# Side-chain changes in a minibinder against a bacterial DUF393 domain-containing protein

Target sequence: MKPIQIFFYGNYLDYRLEITFYQRLKQKTPIKWIDISLRPDLLKIINKSTQEAQKTLFALDQNETLYEGLDAFCLIWETIQWLSWIPKLVRLPLVYQSCWIVYTISANMRFRLYRLRKKNHQND

Starting binder: VKKEILYFLAFLKYYFLYWFIEFTFASSHDDDDDDLILEQIEKIIEKRFLASLDRIDEKYASQ

Backbone model:
């Protein structure tokens, strides 16, 4: 069975905590977790830059359709048996718009905090 | 019957703890010392989260 592929930036602890949680749950299909902080060359598969991958999560399904952000998480949740009900709720019109806004704010905040810490490290 | 719920509760605990600590450290002016401390705290959080998940696994493996 062909796995779905999840491209994540492993330097973010919140991603590592979340992915570790998902890995303990029963999966309907295999998930290949790709840490782009360790293997940035694999971003060629999705034709994305490192900066884009630092901002958001990317996922390829079995048909090589690329998902990003909330849609990538919905693919993960559909694949995990215990969480597969969540995308059904997310796809409701007002719910989807609200989740997308919250995700976008959270992703921008995470990226800005990471860049701020990296700049401070370089200055010292 | 509740293994997944225990995983989720452990995840929520450490996820919110991480963001609380990250937000607290975001405005610090002494960034080199704060970065080292934050990295140590992140390692502790990850280690404790993994230990919590392992304890849950041990509980359900013995049943």
């Amino acid at each position: 069975m062909k796995p779905i592929q999840i491209f994540f930036y492993g330097n973010y602890l919140d991603y590592r905590l979340e992915i570790t949680f998902y890995q303990r749950l029963k999966q309907k299909t295999p998930i290949k977790w790709i840490d782009i902080s360790l293997r940035p060359d694999l971003l060629k598969i999705i034709n994305k830059s490192t900066q884009e991958a630092q901002k958001t999560l990317f996922a390829l399904d079995q048909n090589e359709t690329l998902y990003e952000g909330l849609d990538a998480f919905c693919l993960i949740w559909e694949t995990i048996q215990w969480l597969s009900w969540i995308p059904k709720l997310v796809r409701l019109p007002l719910v989807y718009q609200s989740c997308w806004i919250v995700y976008t704010i959270s992703a921008n905040m995470r990226f800005r905090l990471y860049r701020l810490r990296k700049k401070n490290h370089q200055n010292d | 019957v509740k293994k997944e719920i225990l995983y989720f509760l452990a995840f929520l605990k450490y996820y919110f703890l991480y963001w609380f600590i990250e937000f607290t450290f975001a405005s610090s002016h002494d960034d080199d010392d704060d970065d080292l401390i934050l990295e140590q705290i992140e390692k502790i959080i990850e280690k404790r989260f993994l230990a919590s998940l392992d304890r849950i696994d041990e509980k359900y493996a013995s049943q």

All structures and binding changes described here were computed, not measured.

## Design 1

In silico, Y18H, W19K, D32K and E39D together raised affinity, and this design became the current lead. In binder helix 1, His18 and Lys19 replaced aromatic packing against target Asp14 with a hydrogen bond and a salt bridge, although Lys19 neared target Arg110, a like charge. In helix 2, Lys32 hydrogen-bonded to the target's Asn123 backbone, and Asp39 engaged target Arg117 and His121. These polar pairings probably outweighed binder Glu22 losing its salt bridge to target Arg117.

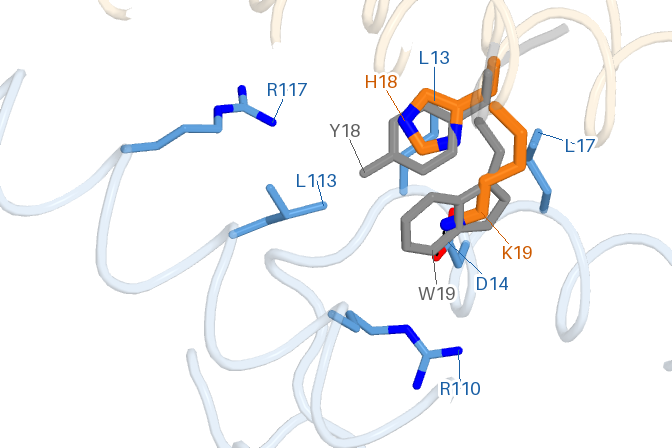
Y18H and W19K near target Asp14 and Arg110, with old side chains gray, new ones orange and target residues blue. Throughout, dashed lines are the polar contacts of just the one model drawn; the text follows the consensus of the predictions, so the two can differ.

## Design 2

The binder bearing D34G and L53F was predicted to bind better than the current lead and replaced it. Binder Leu53, in helix 2, had reached only target Arg24, whereas the larger phenylalanine also covered Thr20 and Phe21. Position 34 made no stable contact, so broader packing was the likelier cause, despite a lost salt bridge between binder Asp54 and target Arg24.

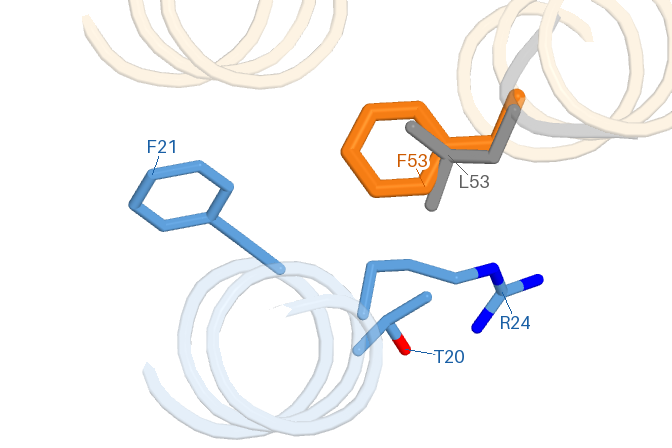
L53F beside target Thr20, Phe21 and Arg24.

## Design 3

As a variant of the current lead, K19L/D31M/L36F was predicted to bind about equally well and was not kept. Binder Leu19 gave up both the attraction to target Asp14 and the repulsion from Arg110, which may have cancelled. Binder Met31 only grazed target Asn120, and position 36 stayed unengaged.

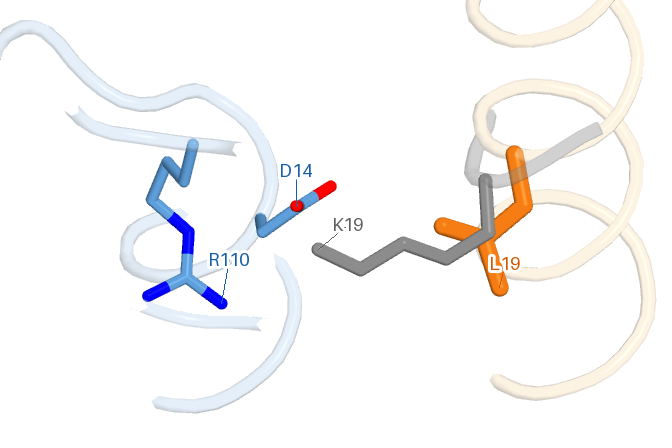
K19L near target Asp14 and Arg110.

## Design 4

Y7W, E22D and L38F, compared with the current lead, were predicted to reduce affinity and were discarded. Binder Trp7 extended its packing to target Leu25. Binder Asp22 gained target Leu113 and a salt bridge to Arg117 but stayed near the like-charged Asp14, while binder Phe38 still met target Arg117. These contacts did not explain the loss.

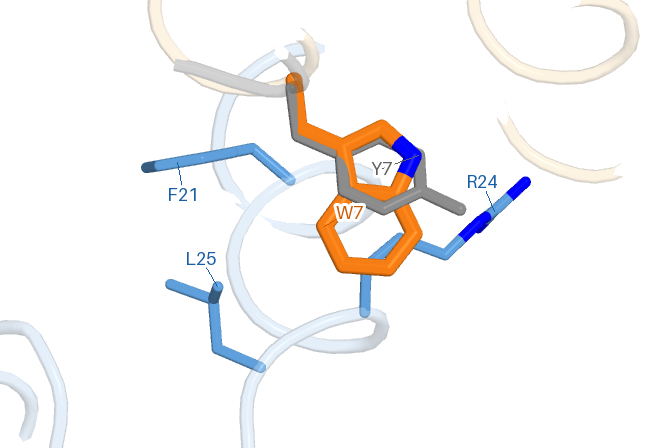
Y7W beside target Phe21, Arg24 and Leu25.

## Design 5

For E4V, F11R and F49M, the computed change was a large decrease in binding, so the current lead stood. Binder Val4 and Met49 kept their predecessors' partners. Binder Arg11 formed a salt bridge with target Glu18 but put a charge against the hydrophobic Leu17 and Phe21, plausibly a costly exchange. Binder Phe8 also lost target Trp82.

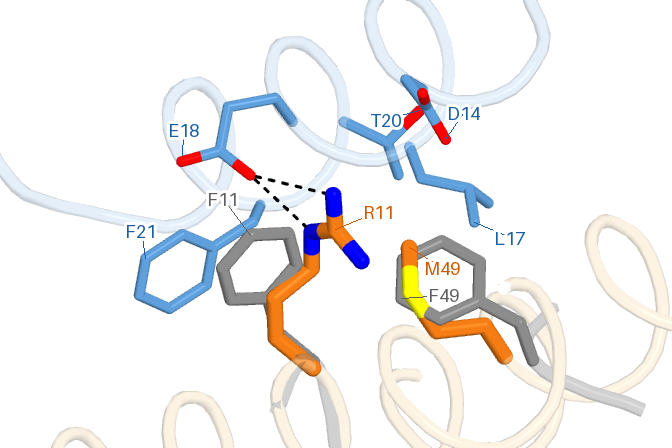
F11R and F49M near target Leu17, Glu18, Thr20 and Phe21.

## Design 6

The E4P/Y15L variant underperformed the current lead in predicted binding and was dropped. Binder Pro4 still lay against target Leu25 and Trp82, though proline may have strained helix 1. Binder Leu15 kept target Asp14 but lost Glu18, which the longer tyrosine had reached.

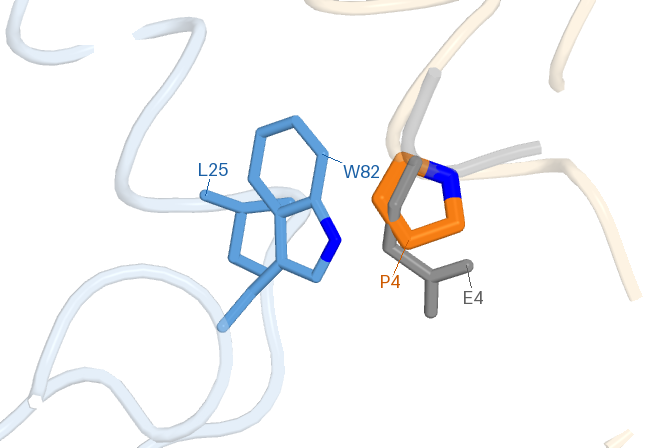
E4P beside target Leu25 and Trp82.

## Design 7

In silico, K32Y with L38G lowered affinity, leaving the current lead in place. Binder Lys32 had by now been forming a salt bridge with target Asp124, and tyrosine found no stable partner. Binder Gly38 lost leucine's packing against target Arg117 and may also have loosened helix 2.

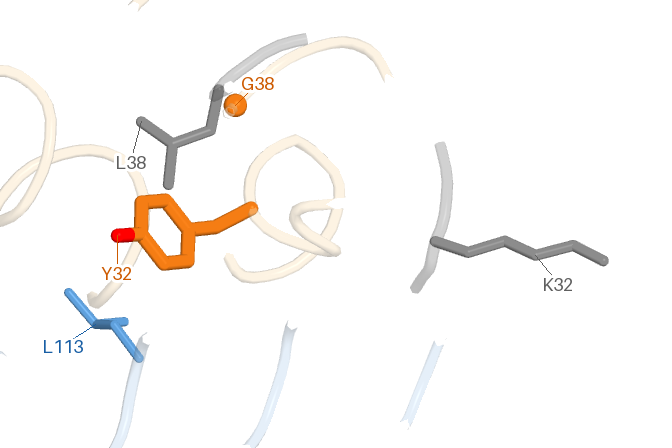
K32Y and L38G with target Leu113, the old binder overlaid on the new pose.

## Design 8

The binder bearing E22F, K32E and L50I was predicted to bind worse than the current lead and was set aside. Binder Phe22 replaced a repulsion from target Asp14 with packing against Leu113 and Arg117, and binder Ile50 lost only a marginal contact with target Thr20. The likelier liability was binder Glu32, which turned attraction to target Asp124 into repulsion.

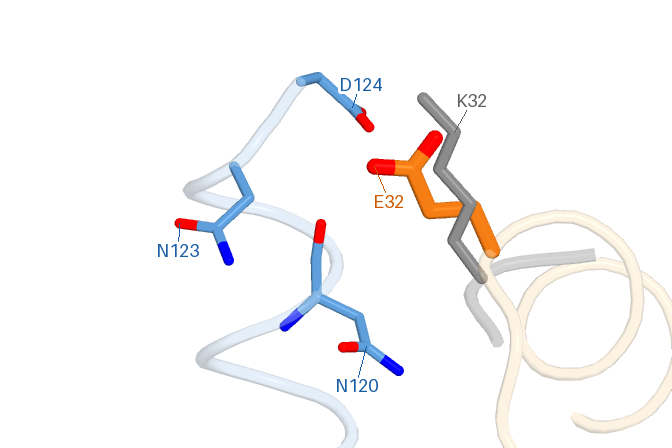
K32E near target Asn120, Asn123 and Asp124.

## Design 9

As a variant of the current lead, K32Y/I45F was a weaker predicted binder and was not kept. Binder Tyr32 rested against target Asn120 and Asp124 but could not supply lysine's salt bridge. Binder Phe45 lost isoleucine's hydrophobic contact with target Leu13. Either loss could have contributed.

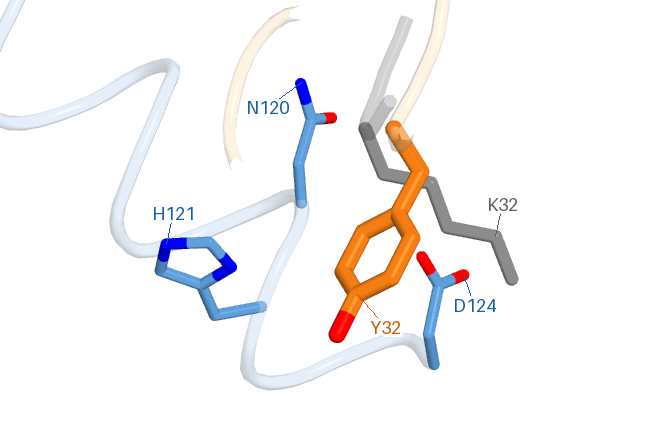
K32Y near target Asn120, His121 and Asp124.

## Design 10

Y7F and F25M, compared with the current lead, were predicted to reduce affinity and were discarded. Without its hydroxyl, binder residue 7 still met target Phe21 and Arg24. Binder Met25 lost the ring's packing against target Leu113, the more evident explanation.

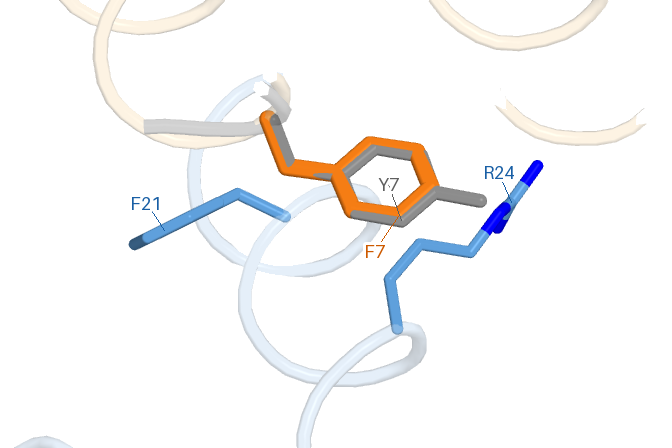
Y7F beside target Phe21 and Arg24.

## Design 11

For E4M, F11V, D39Y and E46W, computed binding fell sharply, and the current lead stood. Binder Met4 kept glutamate's partners, but the small Val11 retained only target Phe21, losing Leu17 and Glu18. Binder Tyr39 and Trp46 forfeited salt bridges to target Arg117 and Arg16, respectively. Tryptophan's added packing against target Arg16 and Leu17 apparently did not compensate.

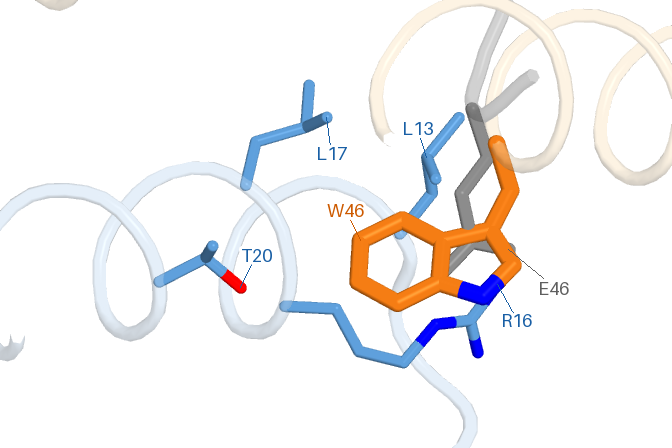
E46W near target Leu13, Arg16, Leu17 and Thr20.

## Design 12

The V1L/I5M/F20E variant outperformed the current lead in predicted binding and succeeded it. In binder helix 1, Ile5 had only brushed target Trp82, whereas the longer, flexible methionine settled against the ring. This probably helped, although positions 1 and 20, which made no stable target contact, could have acted indirectly.

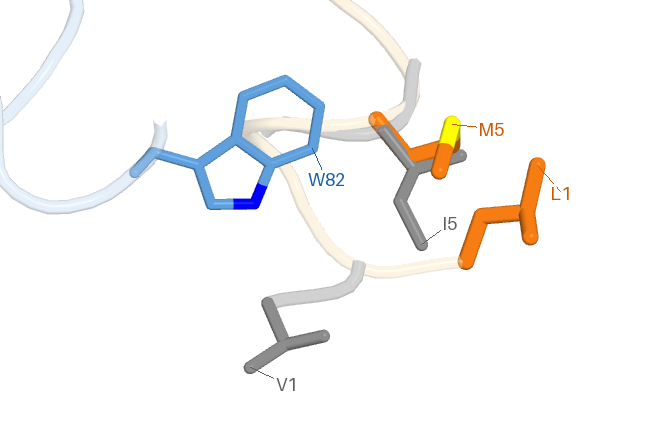
I5M and V1L, shown with target Trp82.

## Design 13

In silico, A26V, K32T and F53N greatly lowered affinity and were dropped. The complex could not be modelled reliably, so the new contacts were unknown. Binder Ala26 had only skimmed target Leu113. Removing the charge that paired with target Asp124 and the ring covering Thr20, Phe21 and Arg24 plausibly mattered more.

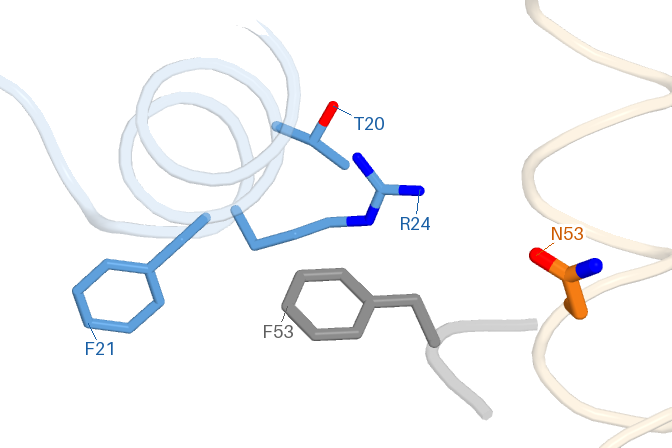
F53N near target Thr20, Phe21 and Arg24, the variant overlaid on the earlier pose.

## Design 14

The binder bearing E22D, I45N and L50I was predicted to bind worse than the current lead and was set aside. Binder Asp22 again bridged to target Arg117, but the polar Asn45 lost target Leu13, and binder Ile50 no longer grazed target Thr20. Binder His18 also lost its hydrogen bond to target Asp14. These losses seemed to outweigh the new ion pair.

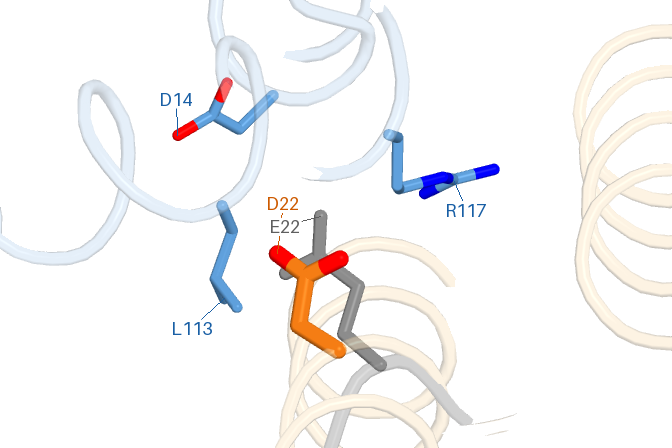
E22D near target Asp14, Leu113 and Arg117.

## Design 15

As a variant of the current lead, Y7D/F11S/Y15K was a far weaker predicted binder and was discarded. Its placement on the target was too uncertain to assign contacts. The changes stripped helix 1 of rings that had covered target Asp14, Leu17, Glu18, Phe21 and Arg24, probably dismantling the core of the interface.

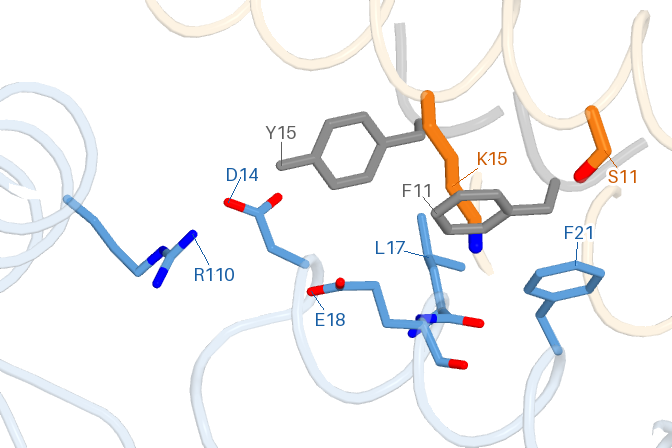
Y15K and F11S near target Asp14, Leu17, Glu18 and Phe21, the variant overlaid on the earlier pose.

## Design 16

A26M, D31K and D35A were together predicted to enhance affinity, and this design became the current lead. Binder Met26 firmed up alanine's slight contact with target Leu113, and binder Lys31 lay against target Leu116. Binder Ala35 surrendered a hydrogen bond to target Asn120, but the unchanged binder Phe25 gained packing against target Leu113, Leu116 and Arg117. Fuller coverage of this leucine patch probably explained the gain.

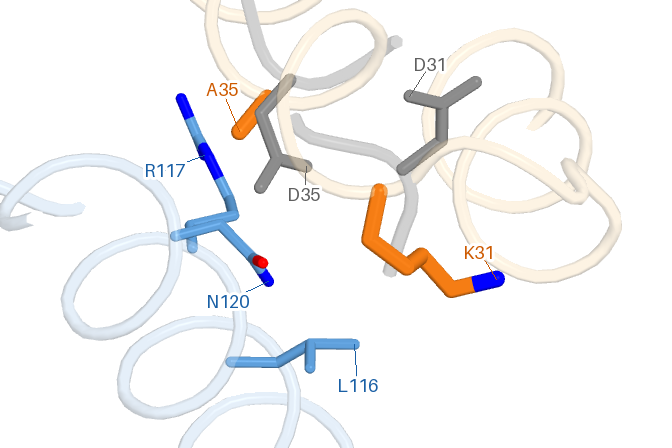
D35A and D31K near target Leu116, Arg117 and Asn120.

## Design 17

For Y15M, Q40E and F53L, computed binding was about unchanged, and the current lead was retained. Binder Met15 added target Leu17, while position 40 remained unengaged. Binder Leu53 lost target Thr20 and Phe21 but made a backbone hydrogen bond to Arg24, whose salt bridge with binder Asp54 returned. Gains and losses may have balanced.

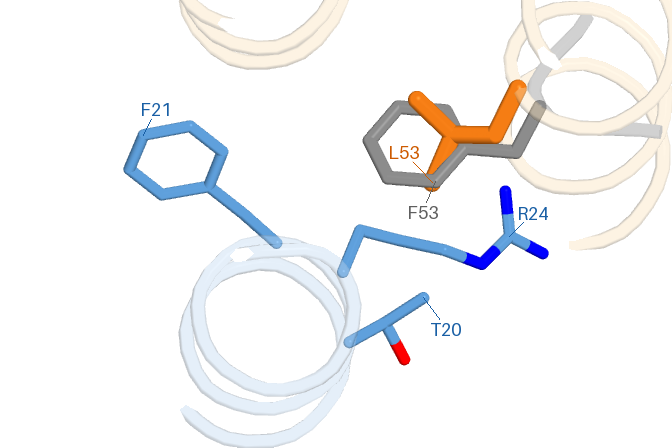
F53L beside target Thr20, Phe21 and Arg24.

## Final design and target preferences

Design 16 was the best overall, carrying the changes from designs 1, 2, 12 and 16. It had a confidently modelled interface and was predicted to bind far better than the starting binder.

Final binder: LKKEMLYFLAFLKYYFLHKEIEFTFMSSHDKKDGALILDQIEKIIEKRFLASFDRIDEKYASQ

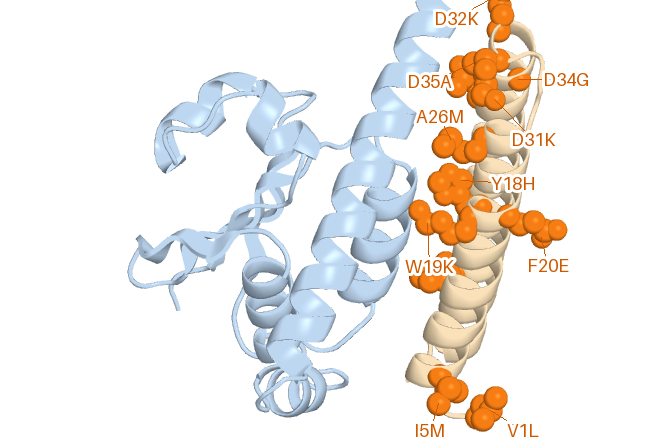
The final complex, with the target pale blue, the binder pale orange and side chains differing from the start as orange spheres.

Because changes always came in groups, individual preferences remained inferences. The predictions favored large hydrophobic side chains over target Leu17, Thr20, Phe21 and Trp82, supplied by binder Met5, Tyr7, Phe8, Phe11, Phe49 and Phe53, although one design with Leu53 did about as well. They also favored binder Ile45 against target Leu13, and binder Phe25 and Met26 over the target's Leu113 patch.

Around this packing, the predictions favored complementary polar groups: binder His18 and Lys19 at target Asp14 (though the lysine appeared replaceable), a positive residue 32 near the target's C terminus, and acidic binder residues 39, 42, 46 and 57 facing target Arg117, Arg16 and Arg24. They disfavored designs with small or charged residues at binder position 11, or without Lys32 or Ile45. A new salt bridge did not rescue designs that compromised hydrophobic packing.